The target was ejaculatory bulb-specific protein 3 from Anabrus simplex.

Target sequence: MSRTAVLCVVLAVLGLTSAEDKYTDKYDSIDLKGVLTNDRLRNLYVNCLLGTVTKCPEDVKALKSILPEALETNCAKCSEKQKQTMREIAVYLKKNHPADFEKLAEKYDPDGIYRARHPEI

Starting nanobody (VHH), numbered sequentially along the chain: EVQLQESGGGLVQAGGSLRLSCAASGRTDSTYGMGWFRQAPGKEREFVAEINIDIDTTYYADSVKGRFTISRDNAKNTVYLQMNSLKPEDTAVYYCAALVYDGGLKKYWGQGTQVTVSS

Predicted starting complex, target first:
């Protein structure tokens, strides 16, 4: 088997897995909406995302690391559940905590690209 | 695992003061908040006060605002609840709670300390 044929087979397998190159689902069981409806927990998470605190739970550190790319790419590497969760959280924050929403949007969607793609926000 | 040791409960007359203490040991690097809840006989456990371990932001239930003060001593991993102007309705078992990350944010509880406010 030539190196070219082996490489093509390996790339085809990796291409299938790369076509499913997605963000980790390790934190999908976290009730993020439950966090955001609790003032004390929401303030911890929002302050972590804004960078105004340095001691942050592991799940919000992971979110912080992917959020710029996720918003810029219209969540291209998100599962369908993660896409829906991101839209629901944005709608919730804009309606119920608009000051927090505006700060996060200024930091992570400064050009309004994600919000333009999702007018329900 | 975090362990919580409470002290300072007791009997006090209305209008009096008590100071509760809660010392945390174990997973202090994974603790993001500490606070107090209380449970009166026949009632559900209710939130009283909480402090963020990093920036010292405090939160209070409406029923205790202006009377209770939560604080902490970072060097001792200890939080305090200063309870002033106590009322009979403050009578309850007071539980220390720690907000710890363990596969998600989870609450760990102390065993509780009784506070009784007599008229």
């Amino acid at each position: 088997m030539s190196r070219t044929a082996v490489l093509c087979v390996v790339l085809a397998v990796l291409g299938l897995t790369s076509a499913e190159d997605k963000y980790t689902d390790k934190y999908d069981s976290i009730d993020l909406k439950g966090v955001l409806t609790n003032d004390r927990l929401r303030n911890l998470y929002v302050n972590c995302l804004l960078g105004t605190v340095t001691k942050c739970p592991e799940d919000v550190k992971a979110l912080k690391s992917i959020l710029p790319e996720a918003l810029e790419t219209n969540c291209a590497k998100c599962s369908e559940k993660q896409k829906q969760t991101m839209r629901e959280i944005a709608v919730y924050l804009k309606k119920n905590h608009p000051a927090d929403f505006e700060k996060l949007a200024e930091k992570y969607d400064p050009d309004g690209i994600y919000r333009a793609r999702h007018p329900e926000i | 695992e975090v362990q919580l040791q409470e002290s300072g409960g007791g009997l006090v007359q209305a209008g009096g003061s008590l100071r509760l203490s809660c010392a945390a040991s174990g997973r202090t690097d994974s603790t993001y908040g500490m606070g107090w809840f209380r449970q009166a006989p026949g009632k559900e456990r209710e939130f009283v006060a909480e402090i963020n371990i990093d920036i010292d932001t405090t939160y209070y239930a409406d029923s205790v605002k202006g009377r209770f003060t939560i604080s902490r001593d970072n060097a001792k991993n200890t939080v305090y609840l200063q309870m002033n102007s106590l009322k009979p309705e403050d009578t309850a078992v007071y539980y220390c709670a720690a907000l710890v990350y363990d596969g998600g944010l989870k609450k760990y509880w102390g065993q509780g300390t009784q506070v009784t406010v007599s008229s």

All structures and outcomes here were computed, and none has been confirmed by experiment.

## Mutant 1: p.Tyr32Leu

The substitution p.Tyr32Leu replaced a CDR1 tyrosine that lay against the target's Lys55, Cys56 and Pro57 and hydrogen-bonded to the Cys56 backbone. According to the prediction, it made the binder worse at holding the target, and the starting design remained the incumbent. The mutant could not be placed reliably. Leucine is greasy but has neither a flat ring nor a hydroxyl, and this target loop may have needed either.

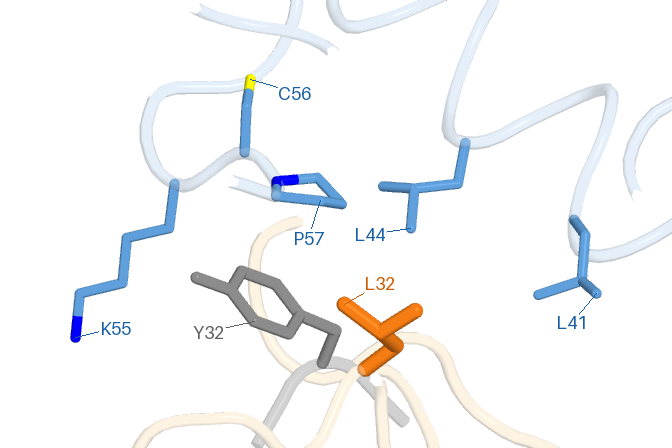
Substitution p.Tyr32Leu near target Leu41, Leu44 and Lys55 to Pro57, with the old side chain gray, the new one orange and target residues blue. Each close-up shows one of several predicted models, with close polar atoms joined by dashes; the description keeps to bonds found in a majority of the models.

## Mutant 2: p.Asp29Leu

Binder Asp29, also in CDR1, only grazed target Lys55 before p.Asp29Leu. Scored against the target, this mutant showed a predicted loss in affinity and was dropped. Its position on the target was uncertain. So faint a contact explained little, though the aspartate may have shaped CDR1 or complemented the lysine's charge.

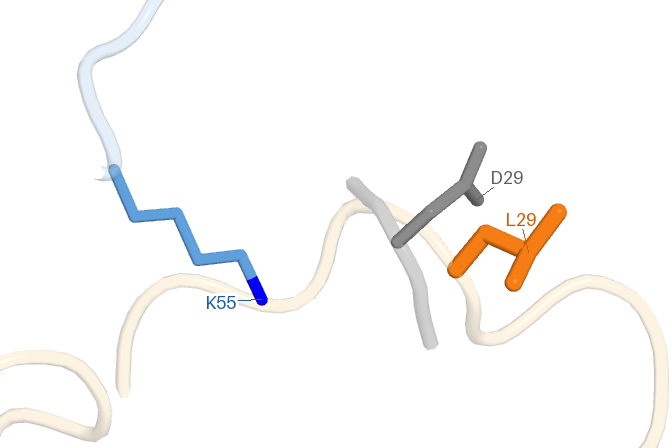
Substitution p.Asp29Leu beside target Lys55, laid onto the earlier design's pose.

## Mutant 3: p.Asp54Ala

In CDR2, p.Asp54Ala removed an aspartate that rested on target Lys55 and hydrogen-bonded to the backbone of Thr54 and Lys55. Engagement with the target was predicted to be roughly preserved, and the incumbent stayed.

Alanine kept the packing on Lys55 without the hydrogen bonds. Meanwhile binder Asp29 gained a backbone hydrogen bond to Lys55, and binder Tyr32 and Ile55 reached target Leu44 and Asn43, respectively. These adjustments may have offset the loss.

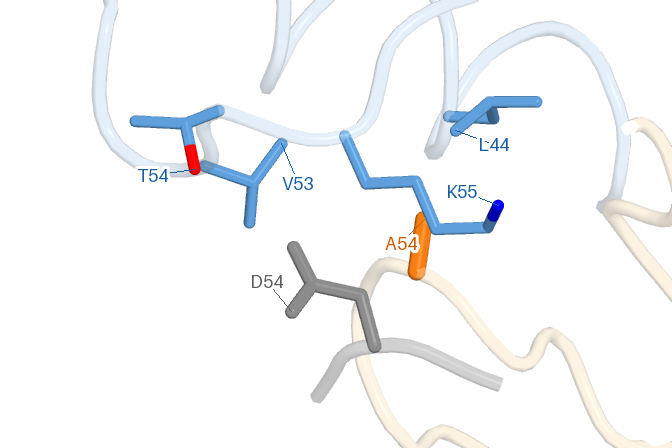
Substitution p.Asp54Ala with target Leu44, Val53, Thr54 and Lys55.

## Mutant 4: p.Asp54Met

With p.Asp54Met, a long, nonpolar side chain replaced the same aspartate at the backbone of target Thr54 and Lys55. The prediction made this binder worse at holding the target, so it was set aside. No dependable complex emerged. Since alanine had given up the hydrogen bonds harmlessly, methionine's extra bulk was the likelier problem.

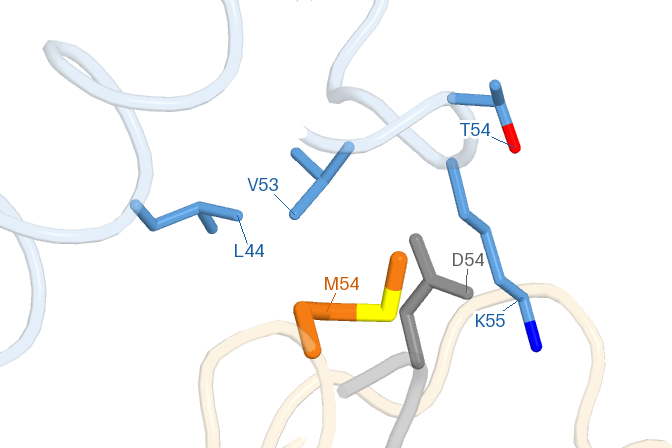
Substitution p.Asp54Met with target Leu44, Val53, Thr54 and Lys55.

## Mutant 5: p.Tyr32Asp and p.Leu105Gly

Here p.Tyr32Asp replaced the ring lying along target Lys55 to Pro57, while p.Leu105Gly removed a CDR3 side chain that touched target Tyr45 and Pro57. The pair brought a computed loss in affinity and was not kept. The binding geometry was left unresolved. Both substitutions took nonpolar surface away from Pro57, a plausible cost, but their shares could not be separated.

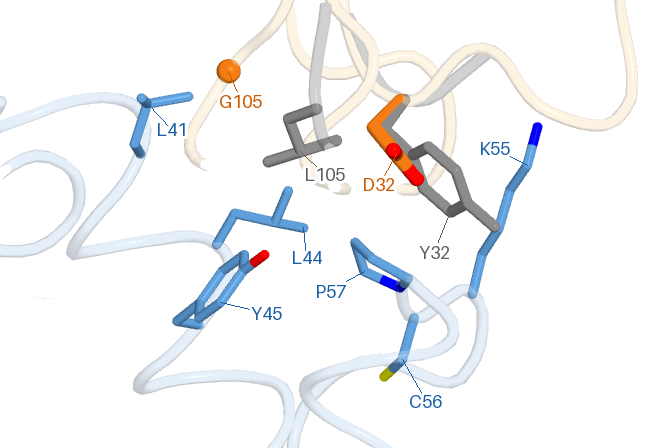
Substitutions p.Tyr32Asp and p.Leu105Gly, laid onto the earlier design's pose, with target Leu41, Leu44, Tyr45 and Lys55 to Pro57.

## Mutant 6: p.Ile53Asp and p.Gly104Phe

This mutant combined p.Ile53Asp in CDR2 with p.Gly104Phe in CDR3. The isoleucine had brushed target Lys55, and the glycine had just reached target Ile30. Predicted engagement was impaired, and the incumbent stood. No convincing arrangement was found. An acid near lysine and a ring near isoleucine looked chemically reasonable, but either could have disturbed its loop, particularly if CDR3 relied on glycine's flexibility.

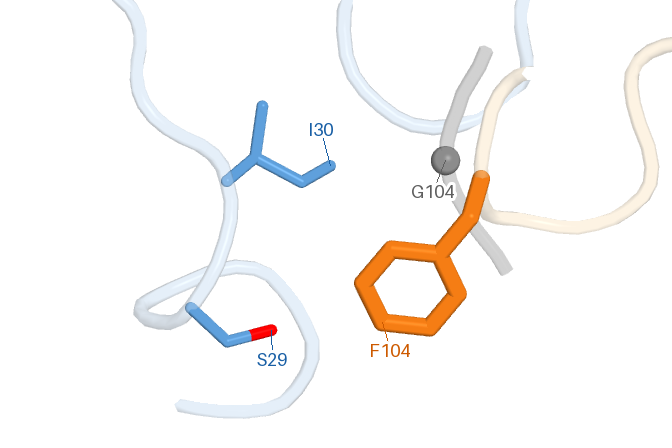
Substitution p.Gly104Phe near target Ser29 and Ile30.

## Mutant 7: p.Gly33Tyr and p.Ile55Val

The substitution p.Gly33Tyr added a ring at a CDR1 position with no consistent target contact, and p.Ile55Val shortened a CDR2 residue resting on target Val53. According to the prediction, the pair made the binder better at holding the target, and both were carried into a new incumbent.

Binder Tyr33 lay against target Arg40 and Leu44 and hydrogen-bonded to the Arg40 backbone, while binder Val55 kept the Val53 contact. The binder's Asp29 also gained a backbone hydrogen bond to target Lys55, and its Leu105 reached target Leu41. Filling vacant space beside the target's helix was an attractive explanation, but neither substitution was tested alone.

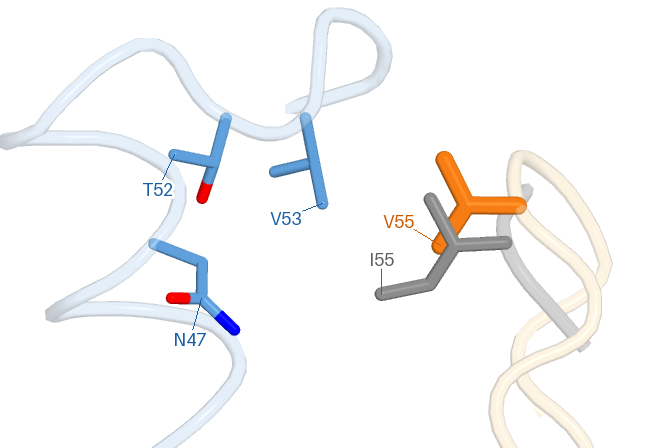
Substitution p.Ile55Val with target Asn47, Thr52 and Val53.

## Mutant 8: p.Ile53Thr

Binder Ile53, still only marginally in contact with target Lys55, was changed by p.Ile53Thr. Scored against the target, the mutant showed a predicted gain in affinity and became the incumbent.

Thr53 hydrogen-bonded to Lys55, and the backbone hydrogen bond from binder Asp29 to that lysine gave way to one from Thr28. Threonine probably suited the site by keeping isoleucine's branched shape while adding a hydroxyl. Aspartate lacked that shape, although its earlier pairing with another substitution prevented a clean comparison.

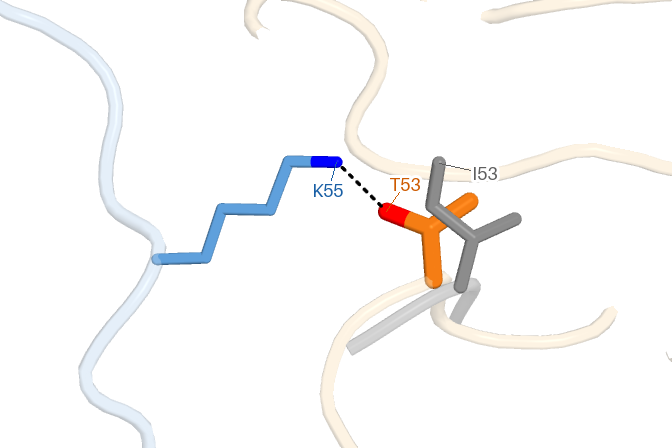
Substitution p.Ile53Thr beside target Lys55.

## Mutant 9: p.Tyr59Pro

The substitution p.Tyr59Pro replaced a CDR2 tyrosine that leaned on target Arg40 and hydrogen-bonded to Asn43. Engagement was predicted to be severely impaired, and the mutant was rejected. It had no trustworthy placement. Proline offered neither an aromatic face for the arginine nor a hydroxyl for the asparagine, and it may also have distorted the binder's backbone.

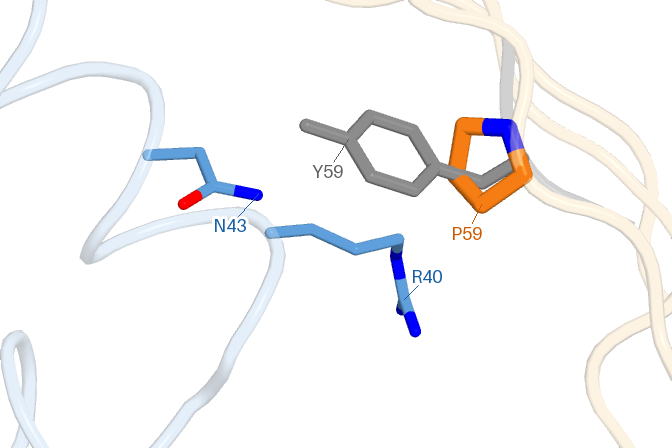
Substitution p.Tyr59Pro, laid onto the earlier design's pose, with target Arg40 and Asn43.

## Mutant 10: p.Leu105Phe

In CDR3, p.Leu105Phe enlarged a residue that sat against target Leu41 and Tyr45. The prediction made the binder worse at holding the target, so leucine stayed.

Phe105 added contacts with target Leu44 and Pro57, and binder Tyr101 gained a hydrogen bond to Asp59. However, binder Phe47 lost its contact with Arg40, and Leu99 came off Leu41. The ring seemed to win its own contacts by displacing other parts of the interface.

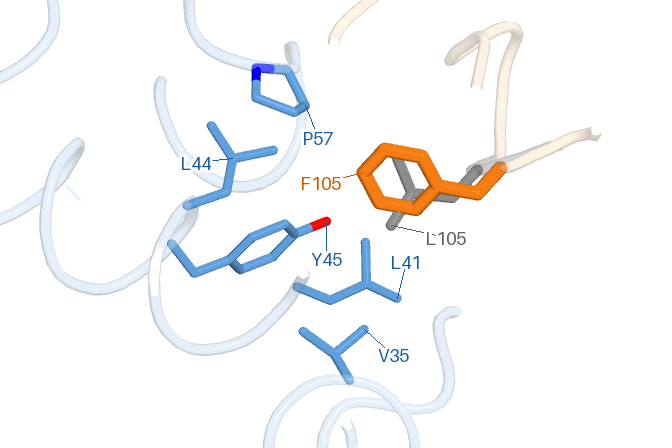
Substitution p.Leu105Phe among target Val35, Leu41, Leu44, Tyr45 and Pro57.

## Mutant 11: p.Tyr101Phe

The substitution p.Tyr101Phe took the hydroxyl off a CDR3 ring lying on target Pro57, Glu58 and Asp59. The mutant returned a computed gain in affinity and took over as the incumbent.

Phe101 retained those contacts and also met target Tyr27 and Ile30. The hydroxyl had made no steady hydrogen bond in the previous incumbent, so removing it probably let the ring settle against these hydrophobic residues without burying an unpaired polar group.

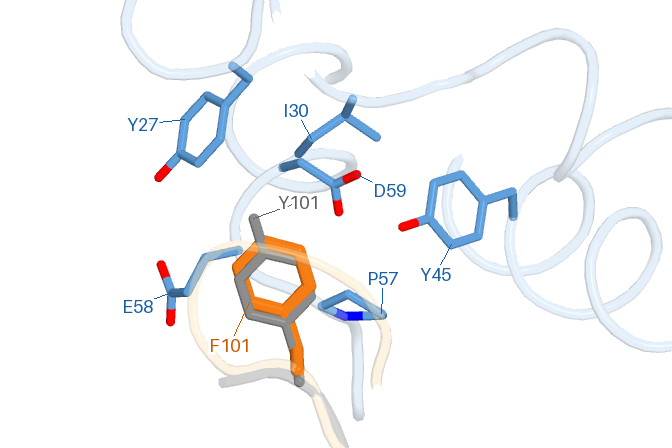
Substitution p.Tyr101Phe with target Tyr27, Ile30, Tyr45 and Pro57 to Asp59.

## Mutant 12: p.Tyr33Lys and p.Tyr59Arg

Together, p.Tyr33Lys and p.Tyr59Arg replaced the binder tyrosines that touched target Arg40. Tyr33 had also bonded to that residue's backbone and contacted Leu44, while Tyr59 had bonded to Asn43. Predicted engagement was greatly impaired, and neither substitution was kept. The complex could not be modelled with confidence. Losing the rings and placing positive charges beside an arginine were both likely costs, though neither position could be singled out.

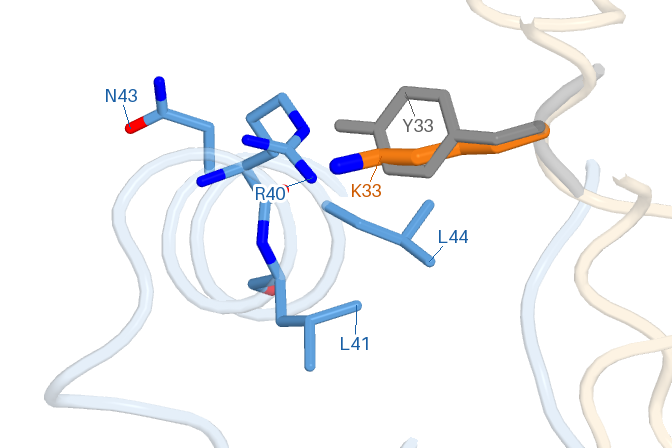
Substitution p.Tyr33Lys, laid onto the earlier design's pose, with target Arg40, Leu41, Asn43 and Leu44.

## Mutant 13: p.Val55Tyr and p.Tyr59Pro

In CDR2, p.Val55Tyr enlarged the residue touching target Val53, and p.Tyr59Pro again removed the tyrosine at target Arg40 and Asn43. According to the prediction, the binder became far worse at holding the target, and the incumbent was unchanged. No settled binding mode appeared. Pro59 alone had already caused a large predicted loss, so this mutant said little about tyrosine at binder position 55.

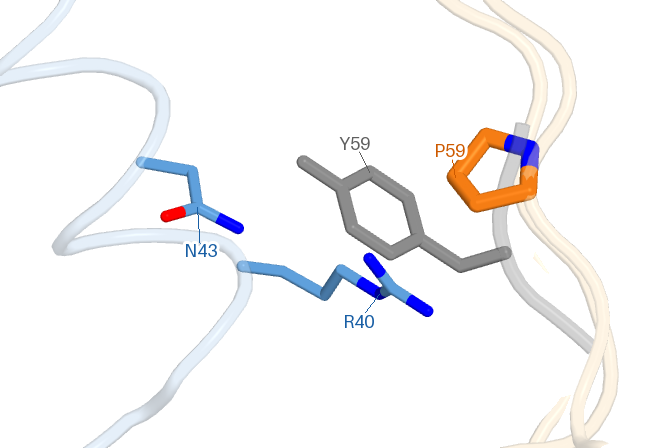
Substitution p.Tyr59Pro with target Arg40 and Asn43.

## Mutant 14: p.Val55Ile and p.Leu99Glu

Here p.Val55Ile restored the original residue opposite target Val53, while p.Leu99Glu put an acid in place of a CDR3 leucine touching target Leu41. The pair gave a large predicted loss in affinity and was discarded. Its docking was unreliable. Isoleucine had been accommodated in the starting design, so suspicion fell on a charge placed against hydrophobic Leu41, although that substitution was not isolated.

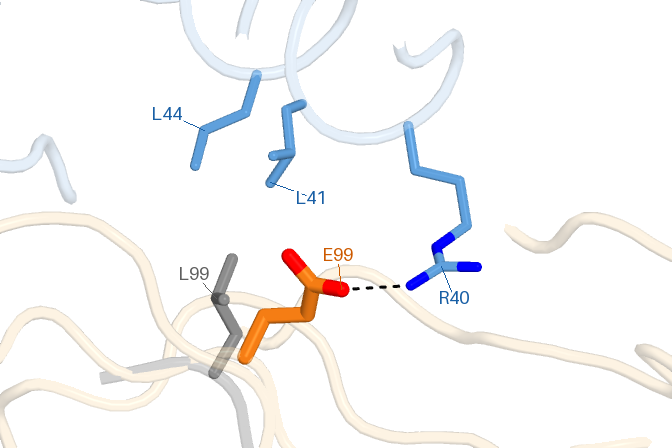
Substitution p.Leu99Glu with target Arg40, Leu41 and Leu44.

## Mutant 15: p.Leu99Pro

The substitution p.Leu99Pro changed only the binder leucine that met target Leu41. Engagement was predicted to be badly impaired, and Leu99 was retained. The mutant found no credible position on the target. Proline is nonpolar, but its shorter reach and constrained backbone may have broken the contact and reshaped CDR3.

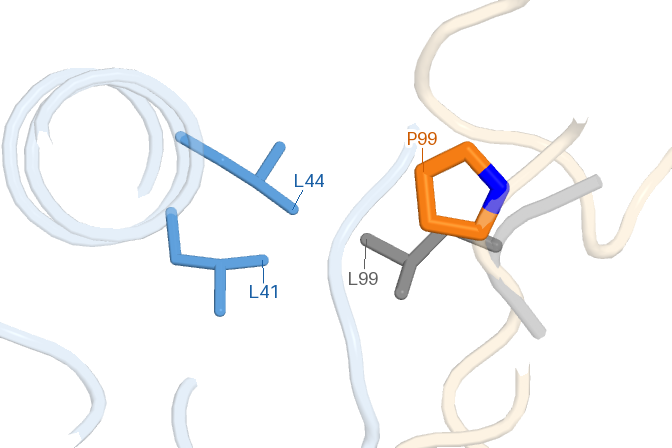
Substitution p.Leu99Pro near target Leu41 and Leu44.

## Mutant 16: p.Asp54Trp

Before p.Asp54Trp, binder Asp54 touched target Val53 and Lys55 and hydrogen-bonded to Thr54 and to the backbone of Thr54 and Lys55. The prediction made the mutant much worse at holding the target, and it went no further. Its orientation was undetermined. With alanine tolerated and both methionine and tryptophan disfavored, there appeared to be little room against this target loop.

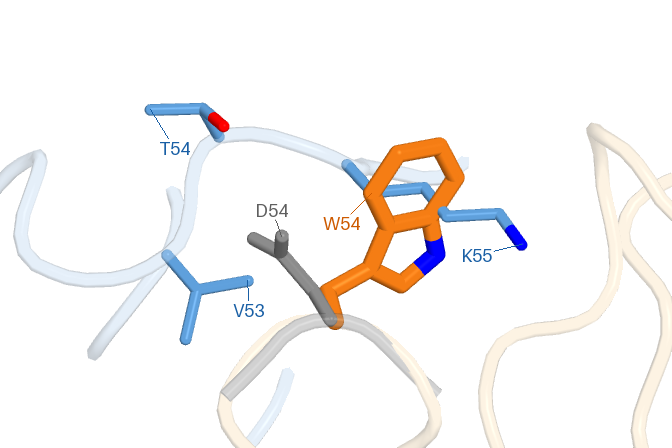
Substitution p.Asp54Trp, laid onto the earlier design's pose, with target Val53, Thr54 and Lys55.

## Mutant 17: p.Lys107Arg

In CDR3, p.Lys107Arg exchanged one positive residue for another close to the likewise positive target Arg40. Scored against the target, the mutant showed a predicted gain in affinity and became the incumbent.

Arg107 remained near Arg40, while binder Leu105 gained a contact with target Val35. A small shift of CDR3 may have helped, but the contacts at position 107 did not explain the gain.

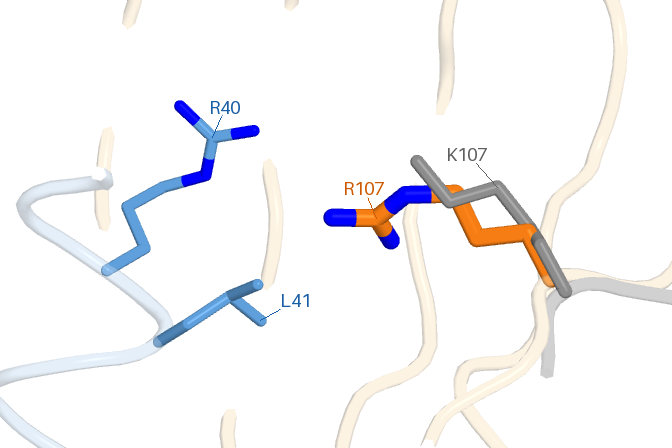
Substitution p.Lys107Arg near target Arg40 and Leu41.

## Mutant 18: p.Leu105Phe

The substitution p.Leu105Phe returned in a background where binder Leu105 touched target Val35, Leu41, Tyr45 and Pro57. Predicted engagement was heavily impaired, and the incumbent held.

The ring kept those contacts and added target Leu44, but binder Leu99 again lost Leu41, and Phe101 lost Tyr27 and Glu58. Crowding within CDR3 was the likely cause, perhaps costlier now that Phe101 had more contacts to lose.

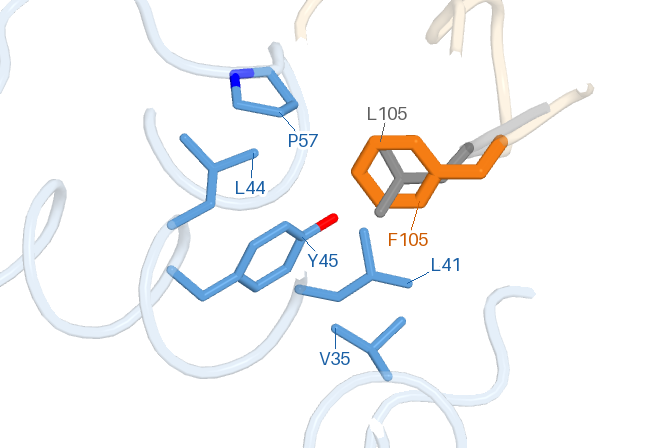
Substitution p.Leu105Phe among target Val35, Leu41, Leu44, Tyr45 and Pro57.

## Mutant 19: p.Leu99Tyr

With p.Leu99Tyr, an aromatic ring replaced the binder leucine resting on target Leu41. According to the prediction, the binder became worse at holding the target, and the substitution was not adopted.

Tyr99 still touched Leu41, as binder Tyr33 now did, but binder Leu105 lost target Val35. The larger side chain may have nudged its neighbors aside. Taken with the proline and glutamate mutants, this suggested a preference for a medium-sized, flexible aliphatic residue.

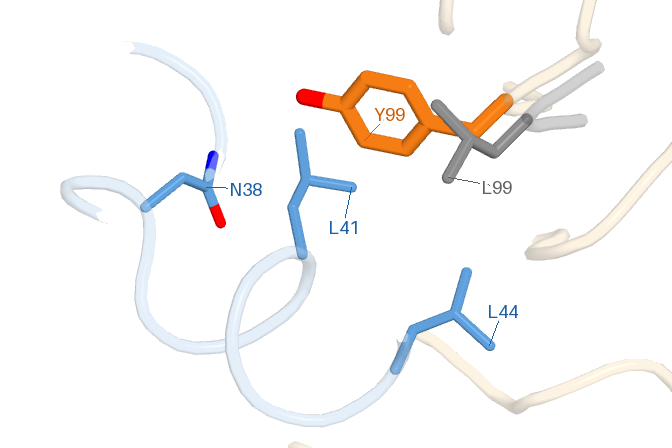
Substitution p.Leu99Tyr with target Asn38, Leu41 and Leu44.

## The final design

The best design overall was mutant 17, carrying p.Gly33Tyr, p.Ile53Thr, p.Ile55Val, p.Tyr101Phe and p.Lys107Arg. It was predicted to bind far better than the starting design, with a confidently modelled interface.

Final sequence: EVQLQESGGGLVQAGGSLRLSCAASGRTDSTYYMGWFRQAPGKEREFVAEINTDVDTTYYADSVKGRFTISRDNAKNTVYLQMNSLKPEDTAVYYCAALVFDGGLKRYWGQGTQVTVSS

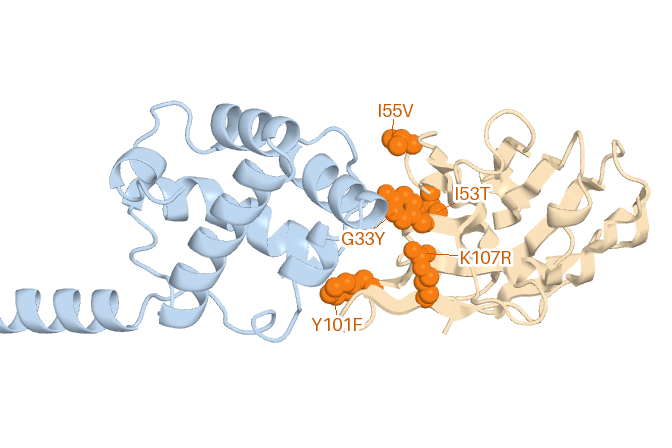
The whole final complex, with the target pale blue, the binder pale orange and side chains that differ from the start as orange spheres.

## What the target wanted from a binder

Around target Arg40, Asn43 and Leu44, the predictions favored tyrosines at binder positions 33 and 59, supplying both flat rings and hydrogen bonds, although Tyr33 was only introduced alongside Val55. Binder Phe47 and a salt bridge from Glu50 completed the setting for Arg40, but neither was varied. Arginine was preferred to lysine at binder position 107, for unclear reasons.

Along the target loop from Val53 to Pro57, the predictions favored the binder's Tyr32, a hydrogen-bonding threonine at 53 and a small residue at 54, either aspartate or alanine. Binder Val55 covered target Val53, Thr28 and Thr31 made backbone hydrogen bonds to target Lys55, and Asp29 was preferred to leucine despite its slight contact.

On the hydrophobic surface formed by target Tyr27, Ile30, Val35, Leu41, Tyr45 and Pro57, they favored leucines at binder positions 99 and 105 and phenylalanine at 101.

The predictions argued against bulk at binder position 54, aromatic rings at 99 or 105, proline at 59 or 99, and replacing Tyr33 and Tyr59 together with positive residues. Extra contacts from a larger side chain were a poor guide whenever its neighbors lost theirs.